Biochemist: The target is a sulfotransferase family protein from Gammaproteobacteria: MGDTERLICILGMHRSGTSCVTGSLQQAGLFLGNCHTWNPHNKKGNRENQDFVDLHDDVLAANDGAWDRPPRKAVWSSAQLERAAELLRDNRSESPLGFKDPRTLLVLEGWKRVFPEIQFVGVVRHPNAVAQSLQKRSDMPAEQALTLWYAYNRVLLKEYRKKSFPILCFDEDEALFHRKLDRVAGQLGLNNGRGEQRFYDGQLKTSNSNLQQMERALPWKVKRLYKQILKRCL

The starting nanobody, numbered sequentially, is: DVQLVESGGGLVQPGGSLRLSCAASESISGISSLAWYRQGPGEQRELVAVITSKGRAFYADSVKGRFTISRDNAKNMVYLLMSNLRPEDTAVYYCNRSVRGPWGQGTQVTVSS

The predicted pose of the binder on its target:
């Protein structure tokens, strides 16, 4: 693929801060694809290219799955692989191409086949913070949310172990998180001199004391996975 | 949200042809992908064909070579031309931008002798 030299995918479970990371990398020079549709309506903050999301949903559905019902294995058809390759060609630019969709963790095999040199940036958030966000957004029971958190983040850690990549912890202090984002942009060779206009969803976070209390109630495997990922964060 | 209404279904003999239409309530020129899905008796809904904003078409293996998806952004229409129909193509056909819905009523295609 001589016309798309670099592909960077932002990986993370739903509600883990992937939009914040994606927005910051975009400001540092990451091209998010079909940019003529990038306008005030899209700056609301999911930073997802709808063509990629639609492809991922269709792959999941073909494997009797969905974002909230992960399939055991997500097999891509030849048509879906070609569709992905065409999306890359249609979104070619002089800048590195990037995309973000949490569903990617559930269908990652196909992207690695289409673009073996794909690069990743990971984002993790405390399982109970994700569960609270999912409860508020969709009334999802906490047990279901934690099961999903585990399913997504197990893939994140597995992929990291194959070939390491930067993983950011969204729960860190805002100033520290921003400095680590700048370091990641530099590691990716992006133009991280974009001044002080950073994308951070503007929400004030409460202290980490409530998260520590919620961590004590986690299922053992969720707690263990979270600790293992934290050891690998920047 | 764009409302999508399917039409053009009917009863047809094996080997026959049908053209399905999907009328959108507002402009589709800003919609990146549009698709036809189908759901047979007792089956899950499956993707049949996708057309991107740039007009590139992709098909399920089961219909490749027999079906053609197209879009007319000026008329706010999406079409599915179905040729050489088989009994296994019997299903309710839906036009949508996302497999997640919301789903319209669909249009019934029945292929039987």
């Amino acid at each position: 693929m001589g016309d798309t030299e670099r592909l960077i995918c932002i990986l993370g479970m739903h509600r883990s801060g992937t939009s914040c990371v994606t927005g910051s990398l975009q400001q540092a020079g990451l091209f998010l694809g079909n940019c003529h549709t990038w306008n005030p309506h899209n700056k609301k903050g999911n930073r997802e290219n709808q063509d990629f999301v639609d492809l991922h949903d269709d792959v999941l559905a073909a494997n009797d799955g969905a974002w909230d019902r992960p399939p055991r294995k997500a097999v891509w058809s030849s048509a879906q692989l070609e569709r992905a390759a065409e999306l890359l060609r249609d979104n070619r630019s002089e800048s590195p191409l990037g995309f973000k969709d949490p569903r990617t963790l559930l269908v990652l095999e196909g992207w690695k086949r289409v673009f073996p040199e794909i690069q990743f940036v990971g984002v993790v958030r405390h399982p109970n913070a994700v569960a609270q966000s999912l409860q508020k957004r969709s009334d999802m029971p906490a047990e279901q949310a934690l099961t999903l958190w585990y399913a997504y983040n197990r893939v994140l850690l597995k992929e990291y172990r194959k070939k390491s990549f930067p993983i950011l912890c969204f729960d860190e202090d805002e100033a520290l998180f921003h400095r680590k984002l700048d370091r990641v942009a530099g590691q990716l060779g992006l133009n991280n001199g974009r001044g002080e206009q950073r994308f951070y969803d503007g929400q004030l976070k409460t202290s980490n004391s409530n998260l520590q209390q919620m961590e004590r109630a986690l299922p053992w495997k969720v707690k263990r996975l979270y600790k293992q990922i934290l050891k690998r964060c920047l | 949200d764009v409302q999508l209404v399917e039409s053009g279904g009917g009863l047809v003999q094996p080997g026959g042809s049908l053209r399905l239409s999907c009328a959108a309530s507002e402009s589709i020129s800003g919609i990146s992908s549009l698709a036809w899905y189908r759901q047979g008796p007792g089956e899950q809904r499956e993707l049949v064909a996708v057309i991107t904003s740039k007009g590139r078409a992709f098909y399920a293996d089961s219909v490749k070579g027999r079906f053609t998806i197209s879009r007319d952004n000026a008329k706010n229409m999406v079409y599915l031309l179905m040729s050489n129909l088989r009994p296994e193509d019997t299903a309710v056909y839906y036009c949508n931008r996302s497999v997640r819905g919301p789903w319209g009523q669909g249009t019934q295609v029945t292929v039987s002798s």

Structural biologist: All structures and binding effects here are computed from modelled interfaces, not measured.

Biochemist: Binder F58 in CDR2 packs against target E82, R83 and E86, and V99 in CDR3 against target D57 and A61. What does F58Y with V99Y do to the strength of the complex?

Structural biologist: It is predicted to weaken it, and no reliable pose emerges. Both side chains grow, so crowding is possible, but either could be responsible.

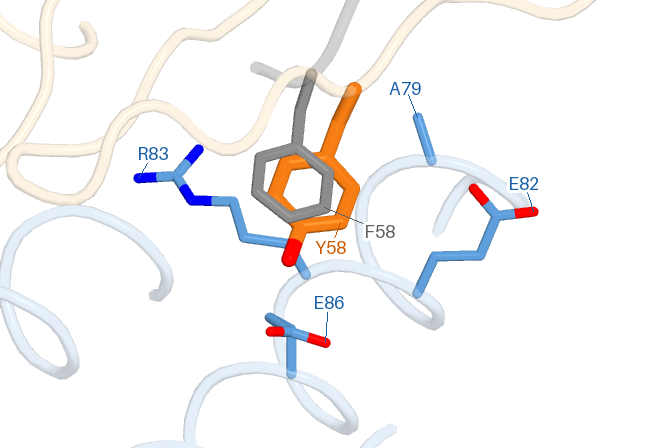
F58Y near target A79, E82, R83 and E86, with the old side chain gray, the new one orange and target residues blue. Here and below, any dashes link polar atoms that lie close in one sampled model; the text goes by what most predictions agree on, which may be fewer bonds.

Biochemist: Binder V50 in CDR2 rests on target R83. Is binding better with V50D plus F58S?

Structural biologist: No, predicted binding is worse, with an uncertain pose. Two hydrophobic side chains become polar together, which may remove useful packing around target R83.

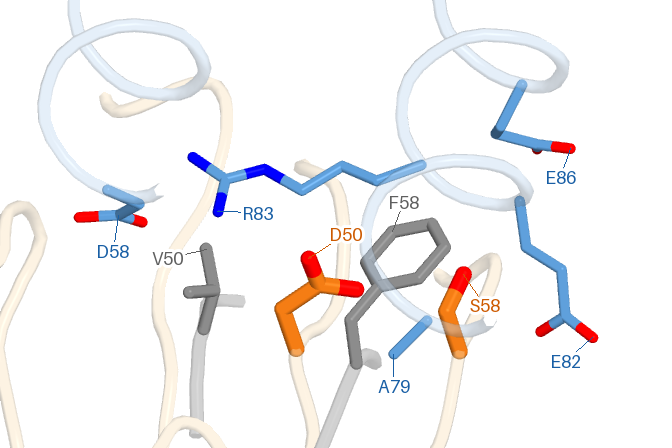
F58S and V50D near target D58, E82, R83 and E86.

Biochemist: Binder S33 in CDR1 hydrogen-bonds to target D51. True or false: S33T with V99L would boost affinity.

Structural biologist: False; predicted affinity falls. Both substitutions are conservative, and without a dependable pose the contacts offer no explanation.

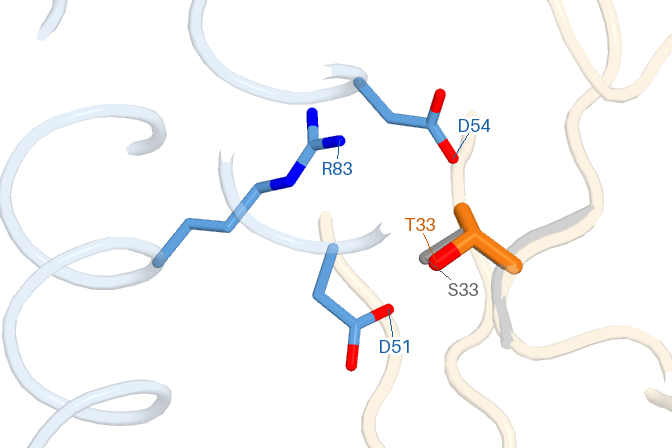
S33T, overlaid on the earlier pose, near target D51, D54 and R83.

Biochemist: Binder R56 in CDR2 forms salt bridges with target E86 and D90. Does R56D with F58L reduce binding?

Structural biologist: Yes, in the prediction, and the placement is unresolved. Aspartate could be repelled by those carboxylates, though losing the aromatic ring may also matter.

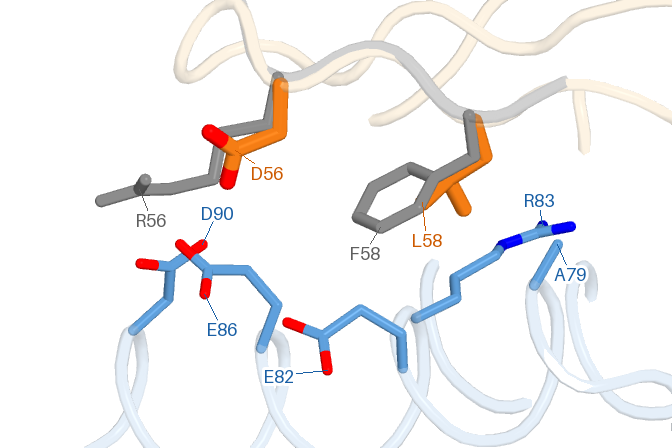
F58L and R56D, overlaid on the earlier pose, near target E82, R83, E86 and D90.

Biochemist: Binder S53 in CDR2 grazes target N34. Is S53K a downgrade from the reference?

Structural biologist: Yes, a predicted downgrade, with no trustworthy pose. So marginal a contact does little to explain it.

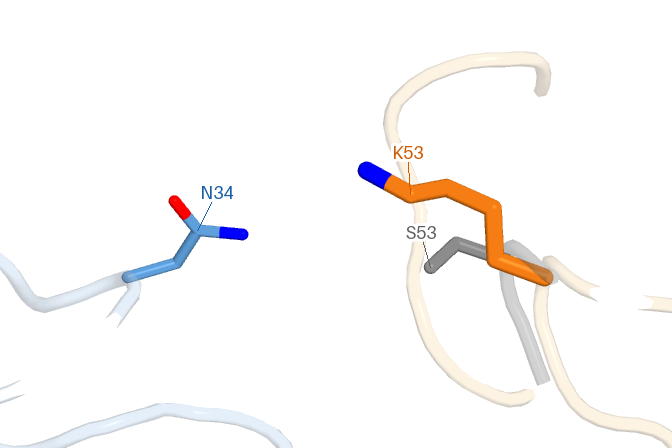
S53K near target N34.

Biochemist: After F58W alone, enlarging the ring against target E82, R83 and E86, how well does the nanobody bind?

Structural biologist: Less well, the models suggest, and they settle on no pose. Tryptophan may be too bulky for that helix surface. The starting design remains the reference.

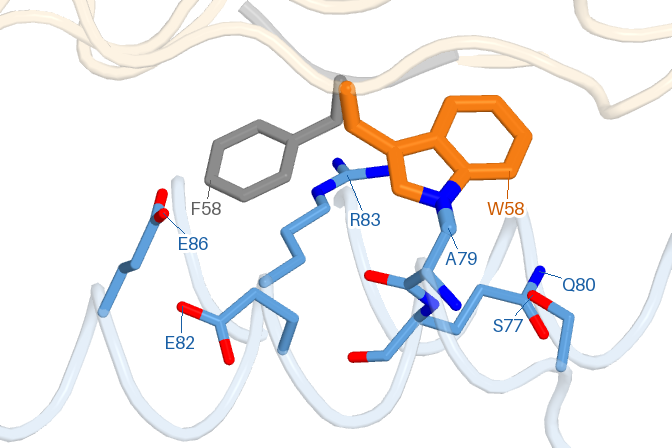
F58W near target A79, E82, R83 and E86.

Biochemist: Binder S33 bonds to target D51, while A57 in CDR2 has no steady contact. What does S33T with A57G do to the complex?

Structural biologist: It is predicted to strengthen it, so this becomes the reference. Binder T33 hydrogen-bonds to target D51 and D54 and packs on the latter, while G57 still makes no steady contact. Binder D61 gains a hydrogen bond to target S78, and R100 a salt bridge to target D54, but R56 loses its bridge to target D90. Threonine may add packing and glycine may relax the loop, but neither is tested alone.

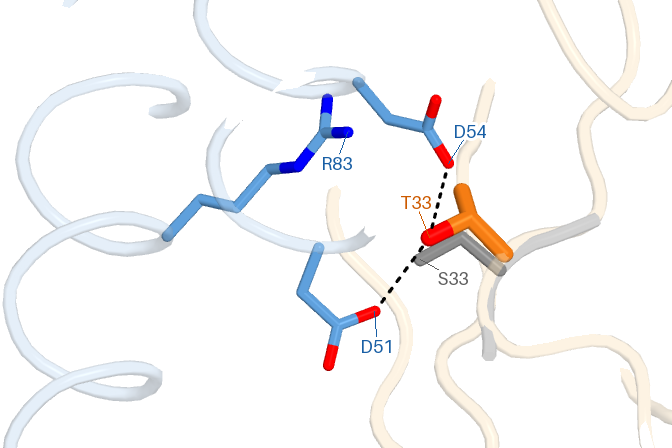
S33T near target D51, D54 and R83.

Biochemist: Binder T52 in CDR2 has no consistent target contact. Is binding better with T52Y?

Structural biologist: No, it is predicted to be far worse, with no credible pose. Perhaps the loop, as it stands, accommodates the ring poorly.

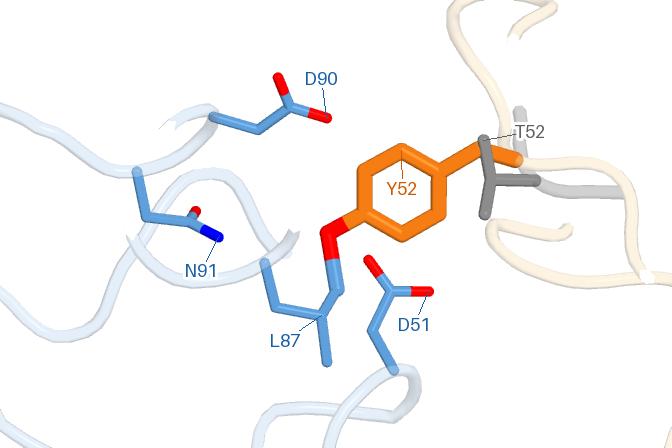
T52Y near target D51, L87, D90 and N91.

Biochemist: Binder T33 bonds to target D51 and D54, and R97 in CDR3 brushes that same D54. True or false: T33E with R97L would boost affinity.

Structural biologist: False; computed affinity drops sharply and the pose is uncertain. Adding a negative charge and removing a positive one beside two aspartates probably creates repulsion, though the two effects are inseparable.

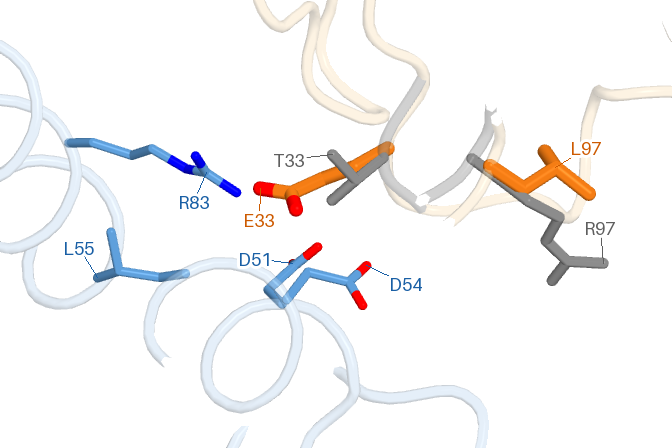
T33E and R97L, overlaid on the earlier pose, near target D51, D54, L55 and R83.

Biochemist: In this reference, binder F58 still lies against target E82, R83 and E86. Does F58W reduce binding here?

Structural biologist: Yes, the predicted reduction is large, again without a reliable pose. Excess bulk remains a plausible cause.

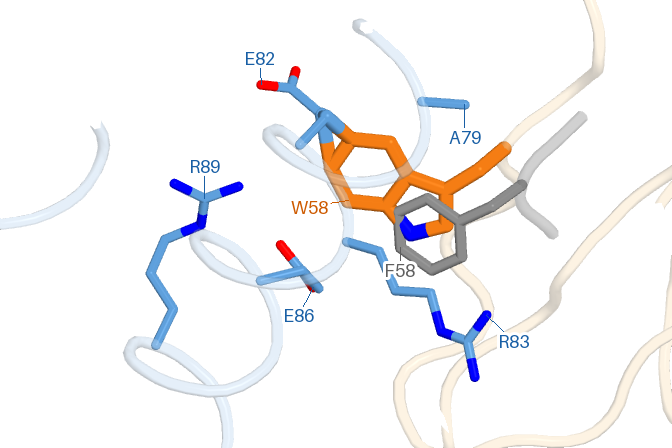
F58W near target E82, R83, E86 and R89.

Biochemist: Binder R56 now packs and forms a salt bridge with target E86, but sits near target R89. Is R56K a downgrade?

Structural biologist: No, a predicted upgrade, and the new reference. Binder K56 keeps the packing on target E86, without the salt bridge or the close approach to R89. Binder D61 also loses its bond to target S78. Relief of like-charge repulsion may outweigh those losses.

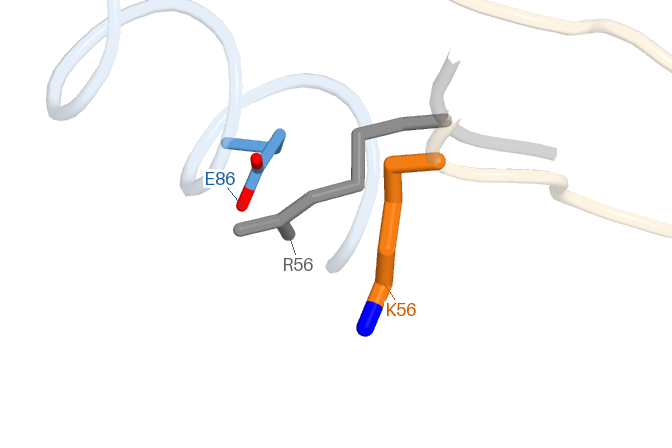
R56K near target E86.

Biochemist: Binder T52 now just skims target D90. After T52Y on this background, how well does the nanobody bind?

Structural biologist: Less well, by the prediction, so the reference stays. Binder Y52 hydrogen-bonds to the backbone of target R83 and packs against R83, E86 and L87. However, binder L47 loses its packing on target D58, and R100 its salt bridges to target D54 and D57. Fitting the ring seems to cost contacts elsewhere.

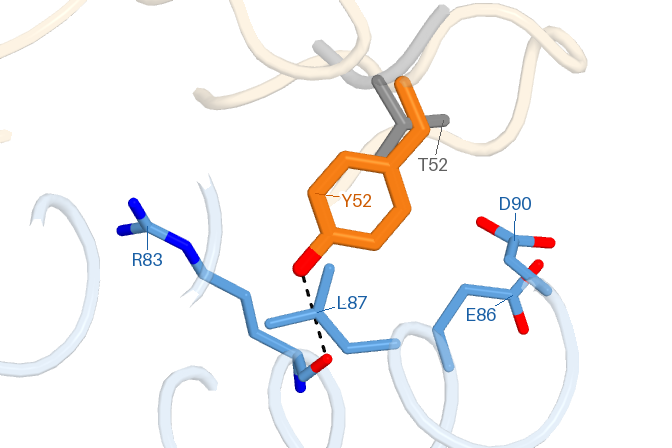
T52Y near target R83, E86, L87 and D90.

Biochemist: With K56 nearby, binder F58 retains its contacts with target E82, R83 and E86. What does F58W do to this complex?

Structural biologist: It greatly weakens it in the models, leaving no convincing pose. That makes three backgrounds in which the larger ring appears not to fit.

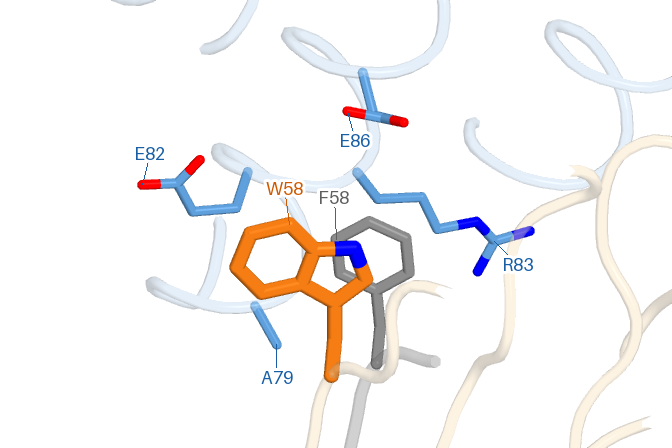
F58W near target A79, E82, R83 and E86.

Biochemist: Binder T52 skims target D90, and S53 now has no steady contact. Is binding better with T52Y and S53K together?

Structural biologist: Yes, predicted binding improves, and this mutant becomes the reference. Binder Y52 hydrogen-bonds to target R83 and packs on R83, E86 and L87. Binder K54 loses its packing on target D90, but the losses seen with T52Y alone do not recur. K53 makes the difference between those two mutants, despite having no steady contact and faring worse on the starting design. It may alter the loop or favor the acidic surroundings from a distance; the contacts cannot tell us.

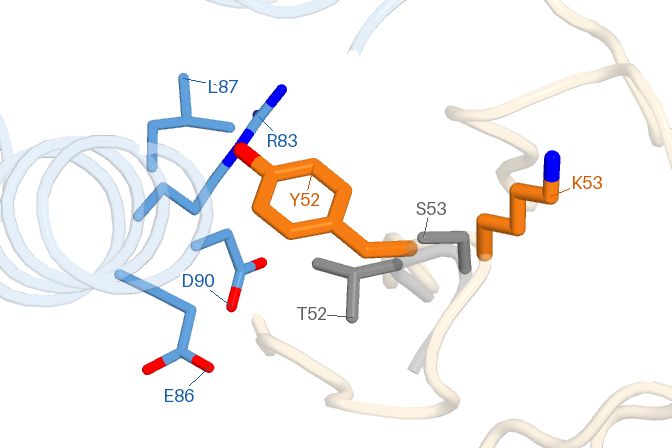
T52Y and S53K near target R83, E86, L87 and D90.

Biochemist: Binder S32 in CDR1 hydrogen-bonds to target D51. True or false: S32G would boost affinity.

Structural biologist: True, predicted affinity rises, and the substitution is kept. Binder G32 gives up that bond and only grazes target D51. Glycine's flexibility may let CDR1 settle better: in this model, binder G30 forms a backbone-to-backbone hydrogen bond with target W38.

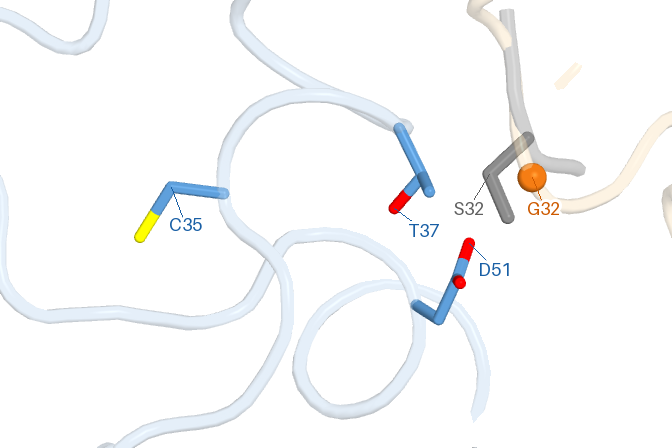
S32G near target C35, T37 and D51.

Biochemist: Which design is best overall?

Structural biologist: That one, carrying S32G, S33T, T52Y, S53K, R56K and A57G. It has a confidently modelled interface and is predicted to bind far better than the start.

Its sequence is: DVQLVESGGGLVQPGGSLRLSCAASESISGIGTLAWYRQGPGEQRELVAVIYKKGKGFYADSVKGRFTISRDNAKNMVYLLMSNLRPEDTAVYYCNRSVRGPWGQGTQVTVSS

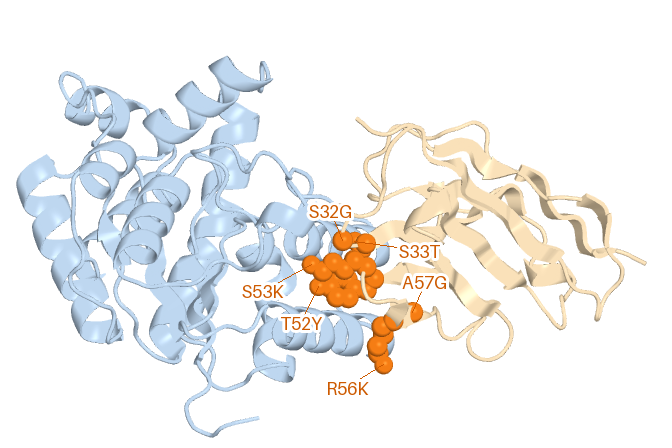
The final complex, with the target pale blue, the binder pale orange and side chains that differ from the start as orange spheres.

Biochemist: So what does this target want from a binder?

Structural biologist: The predictions favor close packing on a helical, largely acidic surface. Binder F58 covers target E82, R83 and E86, and every mutant replacing that phenylalanine fares worse. Binder Y52 adds a ring against target E86, L87 and D90, but helps only alongside K53. Lysine is preferred to arginine at binder position 56, against target E86, and binder K54 rests on target D90 again in the final model.

In CDR1, the models favor glycine at 32 and threonine at 33, whose backbone bonds to target D51; that threonine arrives together with G57. Framework Y37 and L47 hold target D58, binder V50 meets target R83, and binder V99 and R100 lie against target D57, though these are never varied singly.

The predictions argue against tryptophan at binder position 58 and, more tentatively because they come from paired substitutions, against acidic residues at 33, 50 or 56 and larger side chains at 99. They also favor judging neighboring substitutions together, since two that fare worse separately can improve the modelled complex as a pair.